The target is a DNA-packaging protein from Bacillus.

Target sequence: MKISLDEAKQYLRIDGSEDDDILTSFIVAAEEYLKDAGVTNTQAERYKIAVMILVTEWYENRGVSRVSDKASYSLQSLILQLR

Starting antibody Fv (VH and VL, each numbered sequentially): VH: EVQLVQSGAEVKKPGESLKISCKGSGYDFSNSILGWVRQMPGKGLEWMGIIATFNDVARYSPSFQGQVTISADKSITTAYLQWSSLKASDTAMYYCARYKFSGGSLRIYWGQGTLVTVSS VL: DIVMTQTPLSSPVTLGQPASISCRSSQSLLDSSGNNRLSWLQQRPGQPPRLLIYKASTRASGVPDRFSGSGAGTDFTLKISRVEAEDVGVYYCMQSLYLPYTFGGGTKVEIK

The two are predicted to dock like this:
Amino acid sequence: MKISLDEAKQYLRIDGSEDDDILTSFIVAAEEYLKDAGVTNTQAERYKIAVMILVTEWYENRGVSRVSDKASYSLQSLILQLR
Amino acid sequence: EVQLVQSGAEVKKPGESLKISCKGSGYDFSNSILGWVRQMPGKGLEWMGIIATFNDVARYSPSFQGQVTISADKSITTAYLQWSSLKASDTAMYYCARYKFSGGSLRIYWGQGTLVTVSS
Amino acid sequence: DIVMTQTPLSSPVTLGQPASISCRSSQSLLDSSGNNRLSWLQQRPGQPPRLLIYKASTRASGVPDRFSGSGAGTDFTLKISRVEAEDVGVYYCMQSLYLPYTFGGGTKVEIK
Repeated sequence: MKISLDEAKQYLRIDGSEDDDILTSFIVAAEEYLKDAGVTNTQAERYKIAVMILVTEWYENRGVSRVSDKASYSLQSLILQLR
Repeated sequence: EVQLVQSGAEVKKPGESLKISCKGSGYDFSNSILGWVRQMPGKGLEWMGIIATFNDVARYSPSFQGQVTISADKSITTAYLQWSSLKASDTAMYYCARYKFSGGSLRIYWGQGTLVTVSS
Repeated sequence: DIVMTQTPLSSPVTLGQPASISCRSSQSLLDSSGNNRLSWLQQRPGQPPRLLIYKASTRASGVPDRFSGSGAGTDFTLKISRVEAEDVGVYYCMQSLYLPYTFGGGTKVEIK
């Protein structure tokens, strides 16, 4: 995992710890999503951004595994750059 | 009182399939991070991977990617470790573990272990 | 992957004497909140591992105060102030900052 739980919490501005397990689940899922989408460059800062787009979408929707049209556009661009 | 109870010891031949289990109680299985650890005879601990039960996504150590499958069944609060074709080098003790993340802390709860013996 | 290196491999100790185990990581285990994501595990003969220390220095529930953890960043130490017979076993450090989580190679503590 290229993103720590603490980094995700800072990005989302989360102060408590009650969602730490579910946030960890979203990080795991985001990295697998990007791997399935053909991402190979996991060392770039843009990779971290792609992970955070996914985690943010899922956290805001509390476990719904879909991506909004705006997030999908940004994510698709990043995926192409990270292949 | 978190409890992880693993399935019993297995004696197998190379090429056979195997699925071992880890049944959990005393915590919310549906929002859990569960994993597996291998310990070959006389050797140290090797982290194999985890599954996030909320969305059923598994993540593996590179050494185990493609070698095993980690899965879970929320309806019976059970995690699994599975081989499609066992090798003699898979002879080891296998531990399941539940990870609890809280405020910078990590708690780890362990199963009792499942001894898998693979011999020709 | 973060490589965890433990020394010594074996630590024979006289009853009642201290033991000291070192763990070094290939990169810092300090998270952005200031917590070191380093745990110590104990494995007694024939038993599953047991969490002793998390966050480098915090004892887990039920762990005697003769066990103490210290260090930060890349260098960590587990100390047993007065070794007792029940302390025989193998001790592992483990990092939980980035997946895959990784263990040190283990240090066997035994009574001589």

All structures and binding changes here are computed predictions, not experimental observations.

## Mutant 1: H:I33N

H:I33 sits in CDR-H1 (H: and L: mark the binder's heavy and light chains; target residues have no prefix). The starting design cannot be placed reliably on the target, so its contacts are unknown. Does H:I33N damage binding?

Prediction: It doesn't; binding improves greatly, and this mutant becomes the incumbent, the best design so far and the base for further changes.

H:N33 hydrogen-bonds to S25 and the backbone of D21, and rests against T24. A small amide probably suits this polar stretch of helix, where an isoleucine side chain offers no hydrogen bonds.

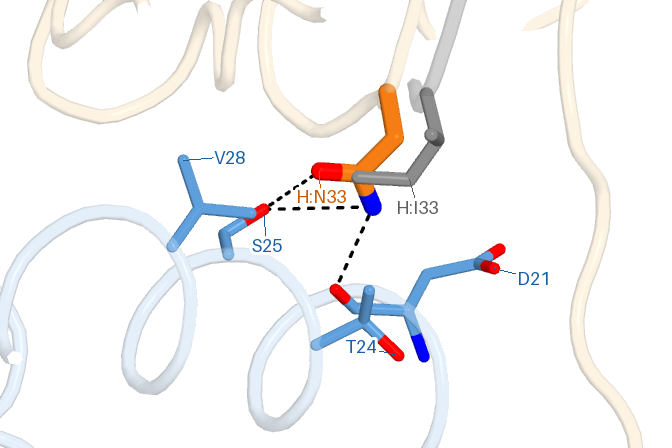
H:I33N, with the old side chain in gray, the new one in orange, and target residues D21, T24, S25 and V28 in blue. Dashes in these pictures mark polar contacts in a single prediction; the text counts only contacts that most of the models share.

## Mutant 2: H:F101Q

In CDR-H3, H:F101 lies against L5, D20 and T24, while its backbone hydrogen-bonds to D21. Would H:F101Q strengthen the binder's grip?

Prediction: No, it weakens the grip severely. The incumbent stays.

No reliable binding arrangement remains. Flexible, polar glutamine is likely a poor substitute for the ring's broad nonpolar face.

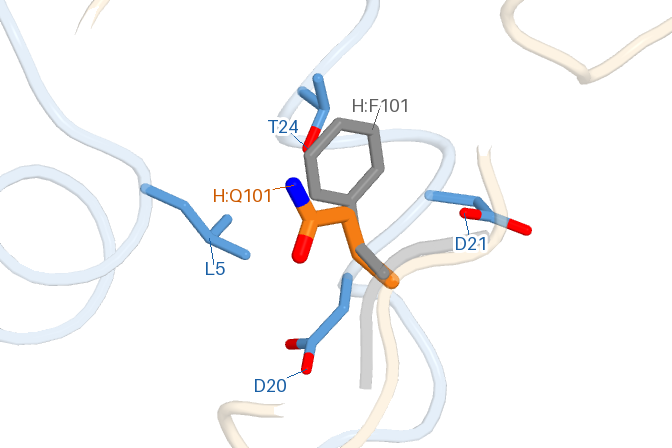
H:F101Q beside target residues L5, D20, D21 and T24.

## Mutant 3: H:R98S

H:R98, also in CDR-H3, forms a salt bridge with D21. If H:R98S were made, would binding suffer?

Prediction: Yes, it would suffer badly, and the change is dropped.

The binder's position becomes uncertain. Serine has neither arginine's reach nor its charge, which suggests that a positive group near D21 matters.

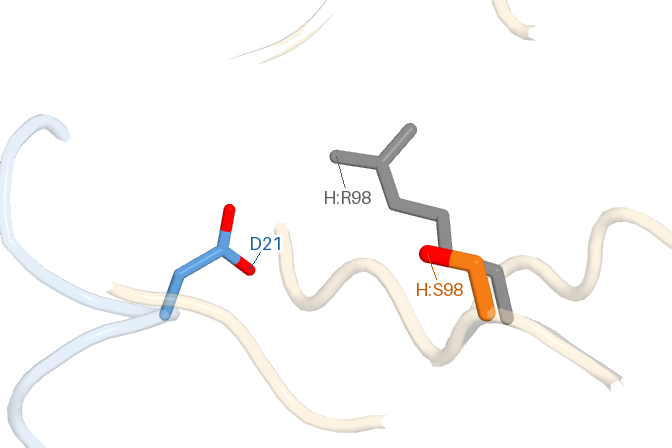
H:R98S with target residue D21.

## Mutant 4: H:N55W

H:N55 in CDR-H2 only grazes S25, F26 and A29. Is the H:N55W mutant a stronger binder?

Prediction: No, it binds about as well, so the incumbent keeps asparagine.

Tryptophan settles against F26, A29, W58 and S65, and H:R59 gains packing against V28 and E32. The extra contact brings no clear benefit, perhaps because accommodating such a bulky, rigid ring has its own cost.

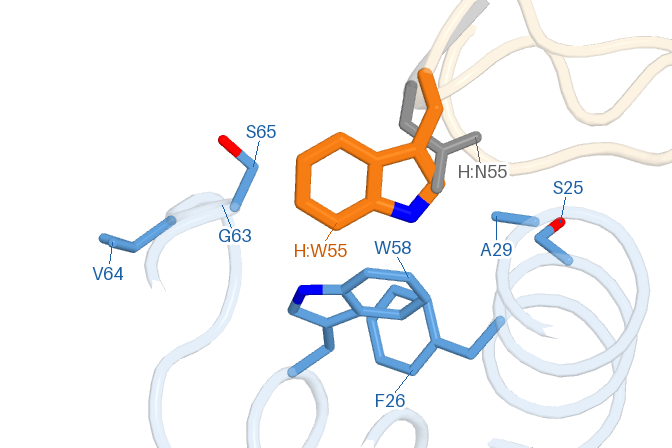
H:N55W among target residues including S25, F26, A29, W58 and S65.

## Mutant 5: L:Y98W

L:Y98 in CDR-L3 lies along K2, I3 and S4 at the start of the target chain. Does the L:Y98W mutant bind less or more avidly than the incumbent?

Prediction: Less avidly. Tyrosine stays.

Tryptophan holds on to K2 alone. Elsewhere, H:N33 loses its packing against T24, and H:I50 and H:A52 lose V28. The larger ring seems to fit poorly enough to disturb the heavy chain too.

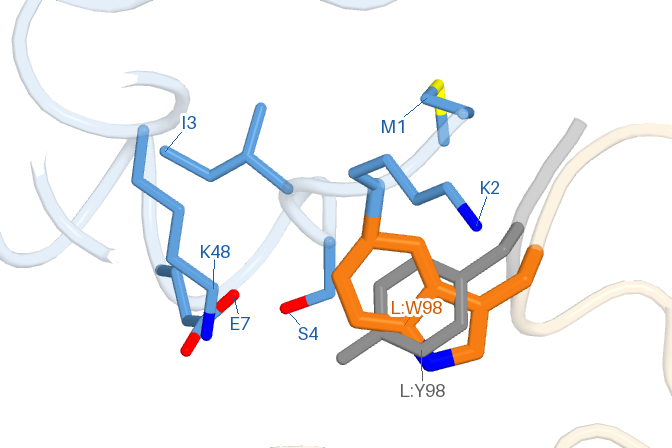
L:Y98W with target residues M1, K2, I3, S4, E7 and K48.

## Mutant 6: H:F101I

Isoleucine offers a branched, nonpolar alternative to the H:F101 ring that meets L5, D20 and T24. Does H:F101I damage binding?

Prediction: It does; binding suffers greatly, and the incumbent stands.

As with glutamine, the complex has no dependable geometry. Hydrophobicity alone appears insufficient here, and the ring's size and flatness probably count.

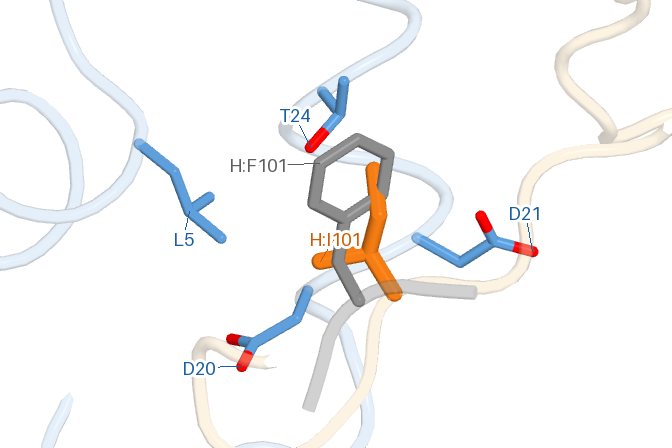
H:F101I near target residues L5, D20, D21 and T24.

## Mutant 7: L:Y98A

L:Y98A puts a methyl group in place of the side chain that runs along K2, I3 and S4. Would it strengthen the grip?

Prediction: No, the grip becomes far weaker. The change is discarded.

The binder can no longer be placed with confidence, likely because alanine cannot span this segment. Together with the tryptophan result, this points to a site that suits tyrosine's dimensions.

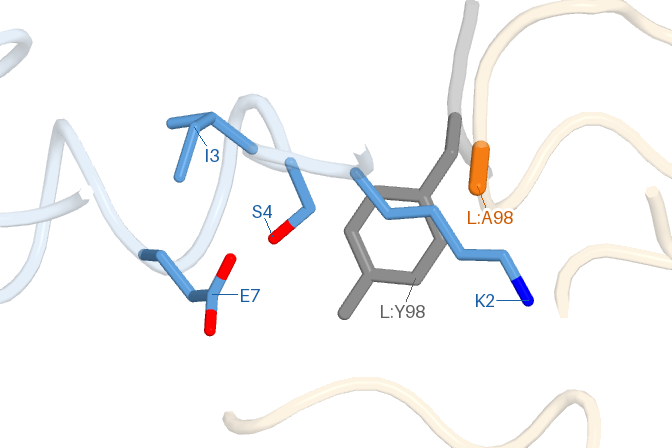
L:Y98A alongside target residues K2, I3, S4 and E7.

## Mutant 8: H:R59Y

H:R59 in CDR-H2 leans on E31 and forms salt bridges with E31 and E32, but it also sits near the positively charged K2. If H:R59Y were made, would binding suffer?

Prediction: No, binding would actually improve. This mutant is the new incumbent.

Tyrosine packs against E31 and K35, and the backbone of neighboring H:Y60 gains a hydrogen bond to K35. These contacts, plus relief from repulsion by K2, plausibly outweigh the lost salt bridges.

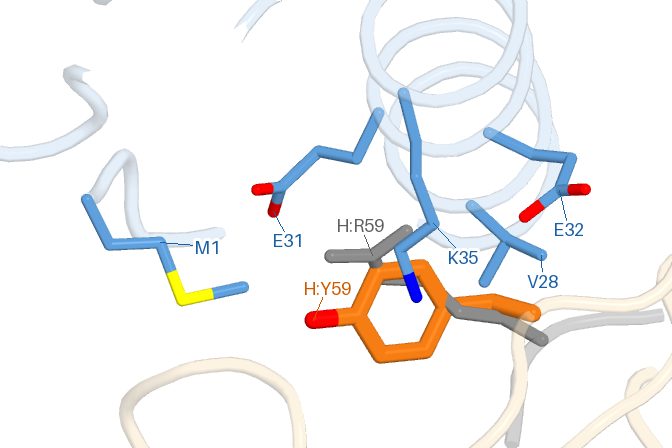
H:R59Y with target residues M1, V28, E31, E32 and K35.

## Mutant 9: H:A58R

Next door in CDR-H2, H:A58 makes only glancing contact with E32. Is the H:A58R mutant a stronger binder?

Prediction: No, it's a much weaker one, so alanine remains.

Arginine merely brushes V28 and E32, forming no salt bridge. H:V57 picks up V28, but H:A52 loses it, and H:N33 and H:F54 stop packing against S25. The long side chain may unsettle the loop, though these contacts don't fully explain so large a drop.

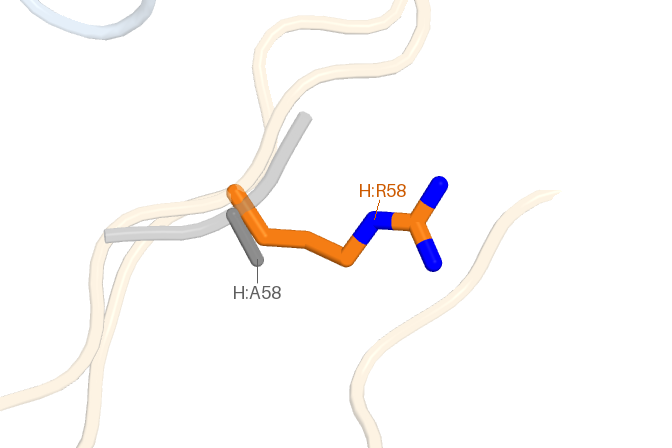
H:A58R, with no target residue near enough to be drawn.

## Mutant 10: H:K100V

H:K100 in CDR-H3 makes its own salt bridge to D21. Does the H:K100V mutant bind less or more avidly than the incumbent?

Prediction: Less avidly, and lysine is retained.

Valine scarcely reaches D21. The H:R98 salt bridge also disappears, as does the contact between H:F101 and L5. Lysine probably both complements the target's charge and helps position the loop.

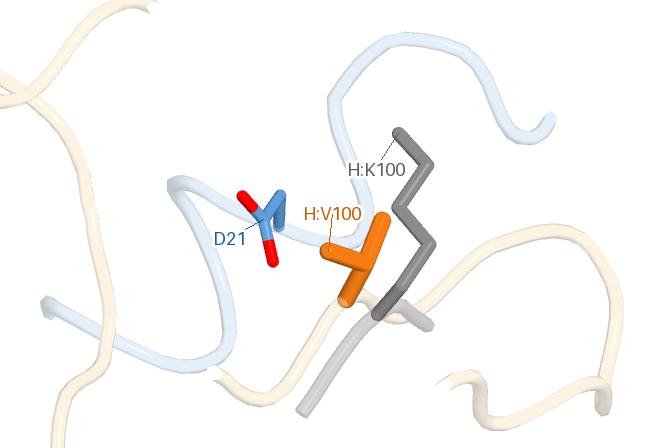
H:K100V with target residue D21.

## Mutant 11: H:N33Q

In the incumbent, H:N33 packs against T24 and S25 and hydrogen-bonds to S25 and the D21 backbone. Does H:N33Q, which lengthens the side chain by one carbon, damage binding?

Prediction: It does; binding suffers. Asparagine stays.

Glutamine preserves the hydrogen bonds and the T24 contact, but no longer packs against S25. H:F54 loses S25 and A29, and H:R98 loses its salt bridge to D21. The longer amide seems to reach the same partners at its neighbors' expense.

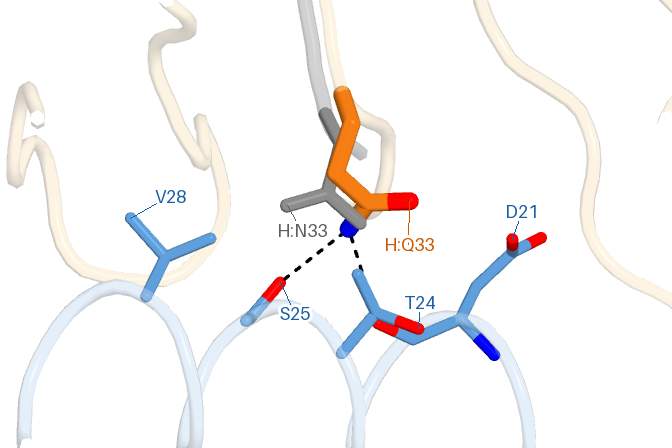
H:N33Q beside target residues D21, T24, S25 and V28.

## Mutant 12: H:I50F

H:I50 in CDR-H2 makes a nonpolar contact with V28. Would H:I50F strengthen the binder's hold?

Prediction: No, it weakens the hold sharply and is not kept.

Phenylalanine meets T24 instead, and the binder shifts on the target. H:V57 and H:Y59 now touch V28, while H:N33 packs against D21 and loses T24 and S25, including the S25 hydrogen bond. The added bulk likely pushes the interface out of register.

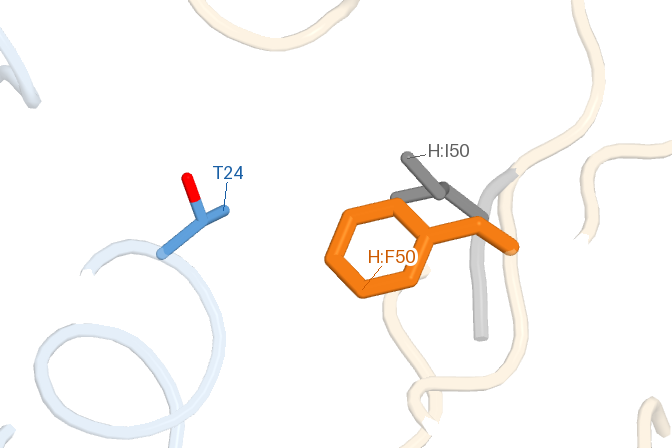
H:I50F near target residue T24, with the old binder overlaid on the new pose.

## Mutant 13: L:D31Y

L:D31 in CDR-L1 rests against D6, bringing negative charges close together. If L:D31Y were made, would binding suffer?

Prediction: Yes, it would suffer. The incumbent is unchanged.

Tyrosine still touches D6, L:R37 gains a salt bridge to it, and H:K100 packs against D21. However, L:S32 loses its hydrogen bond to D6, H:F101 loses D20, and H:F54 loses A29. Aspartate may support a local fit worth more than the repulsion costs.

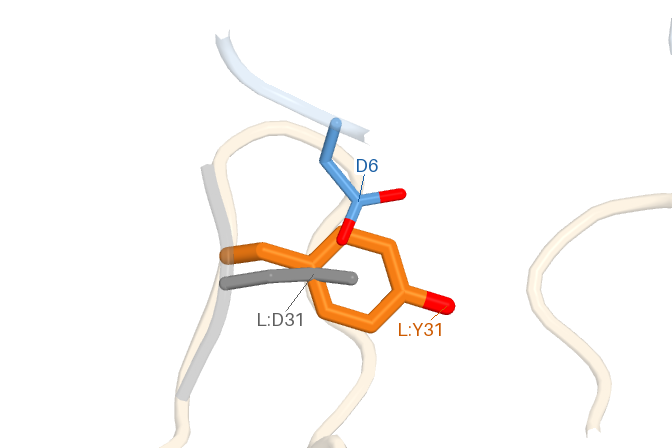
L:D31Y next to target residue D6.

## Mutant 14: H:F101L

H:F101L replaces the ring contacting L5, D20 and T24 with leucine, which branches at the same carbon as phenylalanine. Is this mutant a stronger binder?

Prediction: No, it's far weaker, and phenylalanine stays.

No trustworthy placement emerges. Glutamine, isoleucine and leucine all fare alike, so the likeliest missing feature is the flat aromatic surface.

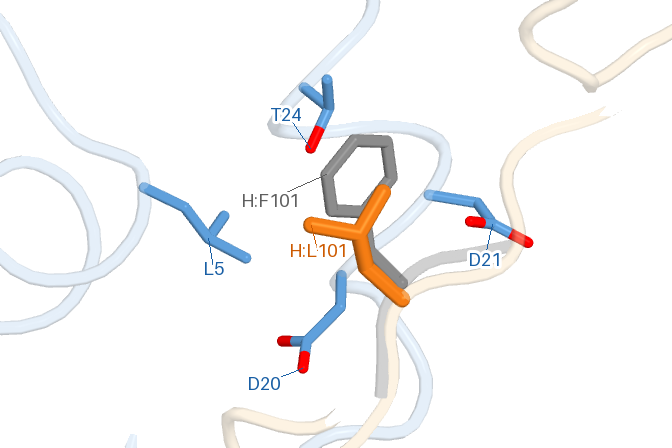
H:F101L with target residues L5, D20, D21 and T24.

## Mutant 15: H:N55M

In the current incumbent, H:N55 just skims A29 and S65. Does the H:N55M mutant bind less or more avidly?

Prediction: More avidly. It becomes the incumbent.

Methionine nestles against S25, F26, A29 and W58, although H:N33 gives up packing against S25 and H:F54 loses S25 and A29. A flexible nonpolar chain may fit this largely hydrophobic patch better than short, polar asparagine or rigid tryptophan. Tryptophan was tried before H:R59Y, however, so that comparison is imperfect.

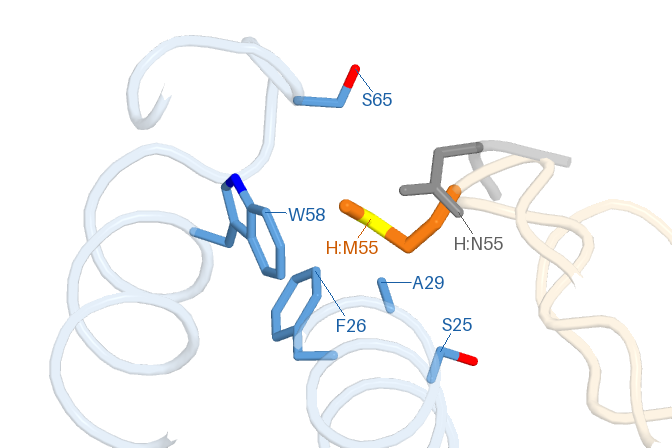
H:N55M among target residues S25, F26, A29, W58 and S65.

## What this target wants

The best design overall is H:I33N+H:N55M+H:R59Y. It has a confidently modelled interface and is predicted to bind far better than the start.

Final sequence: VH: EVQLVQSGAEVKKPGESLKISCKGSGYDFSNSNLGWVRQMPGKGLEWMGIIATFMDVAYYSPSFQGQVTISADKSITTAYLQWSSLKASDTAMYYCARYKFSGGSLRIYWGQGTLVTVSS VL: DIVMTQTPLSSPVTLGQPASISCRSSQSLLDSSGNNRLSWLQQRPGQPPRLLIYKASTRASGVPDRFSGSGAGTDFTLKISRVEAEDVGVYYCMQSLYLPYTFGGGTKVEIK

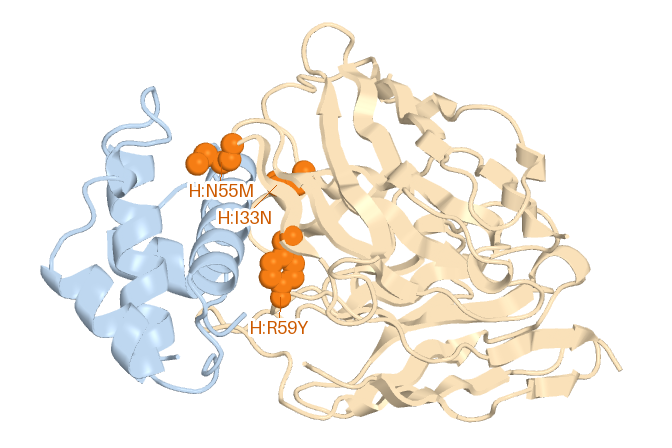
The whole final complex, with the target in pale blue, the binder in pale orange, and side chains that differ from the start as orange spheres.

The predictions favor a heavy chain that follows the target's helical surface from D20 to K35. At the acidic end, that means positive side chains at H:K100 and H:R98, although only the lysine bridges to D21 in the final model. It also means a flat ring at H:F101 against L5, D20 and T24, and a short amide at H:N33 for S25 and the D21 backbone.

Farther along, they favor compact, nonpolar H:I50 on V28, flexible H:M55 in the F26, A29 and W58 patch, and neutral, aromatic H:Y59 by E31. On the light chain, the preferred residues are L:Y98 along M1 to S4, and small, polar L:D31 and L:S32 around D6.

The modelled results argue against removing the rings at H:F101 and L:Y98, stripping positive charge from CDR-H3, or adding bulk at H:N33, H:I50, H:A58, L:D31 or L:Y98. Charge alone is an unreliable guide: giving up salt bridges at H:R59 is predicted to help, while removing an apparent repulsion at L:D31 is predicted to hurt. The favored side chains suit their own patch while leaving most neighboring contacts in place.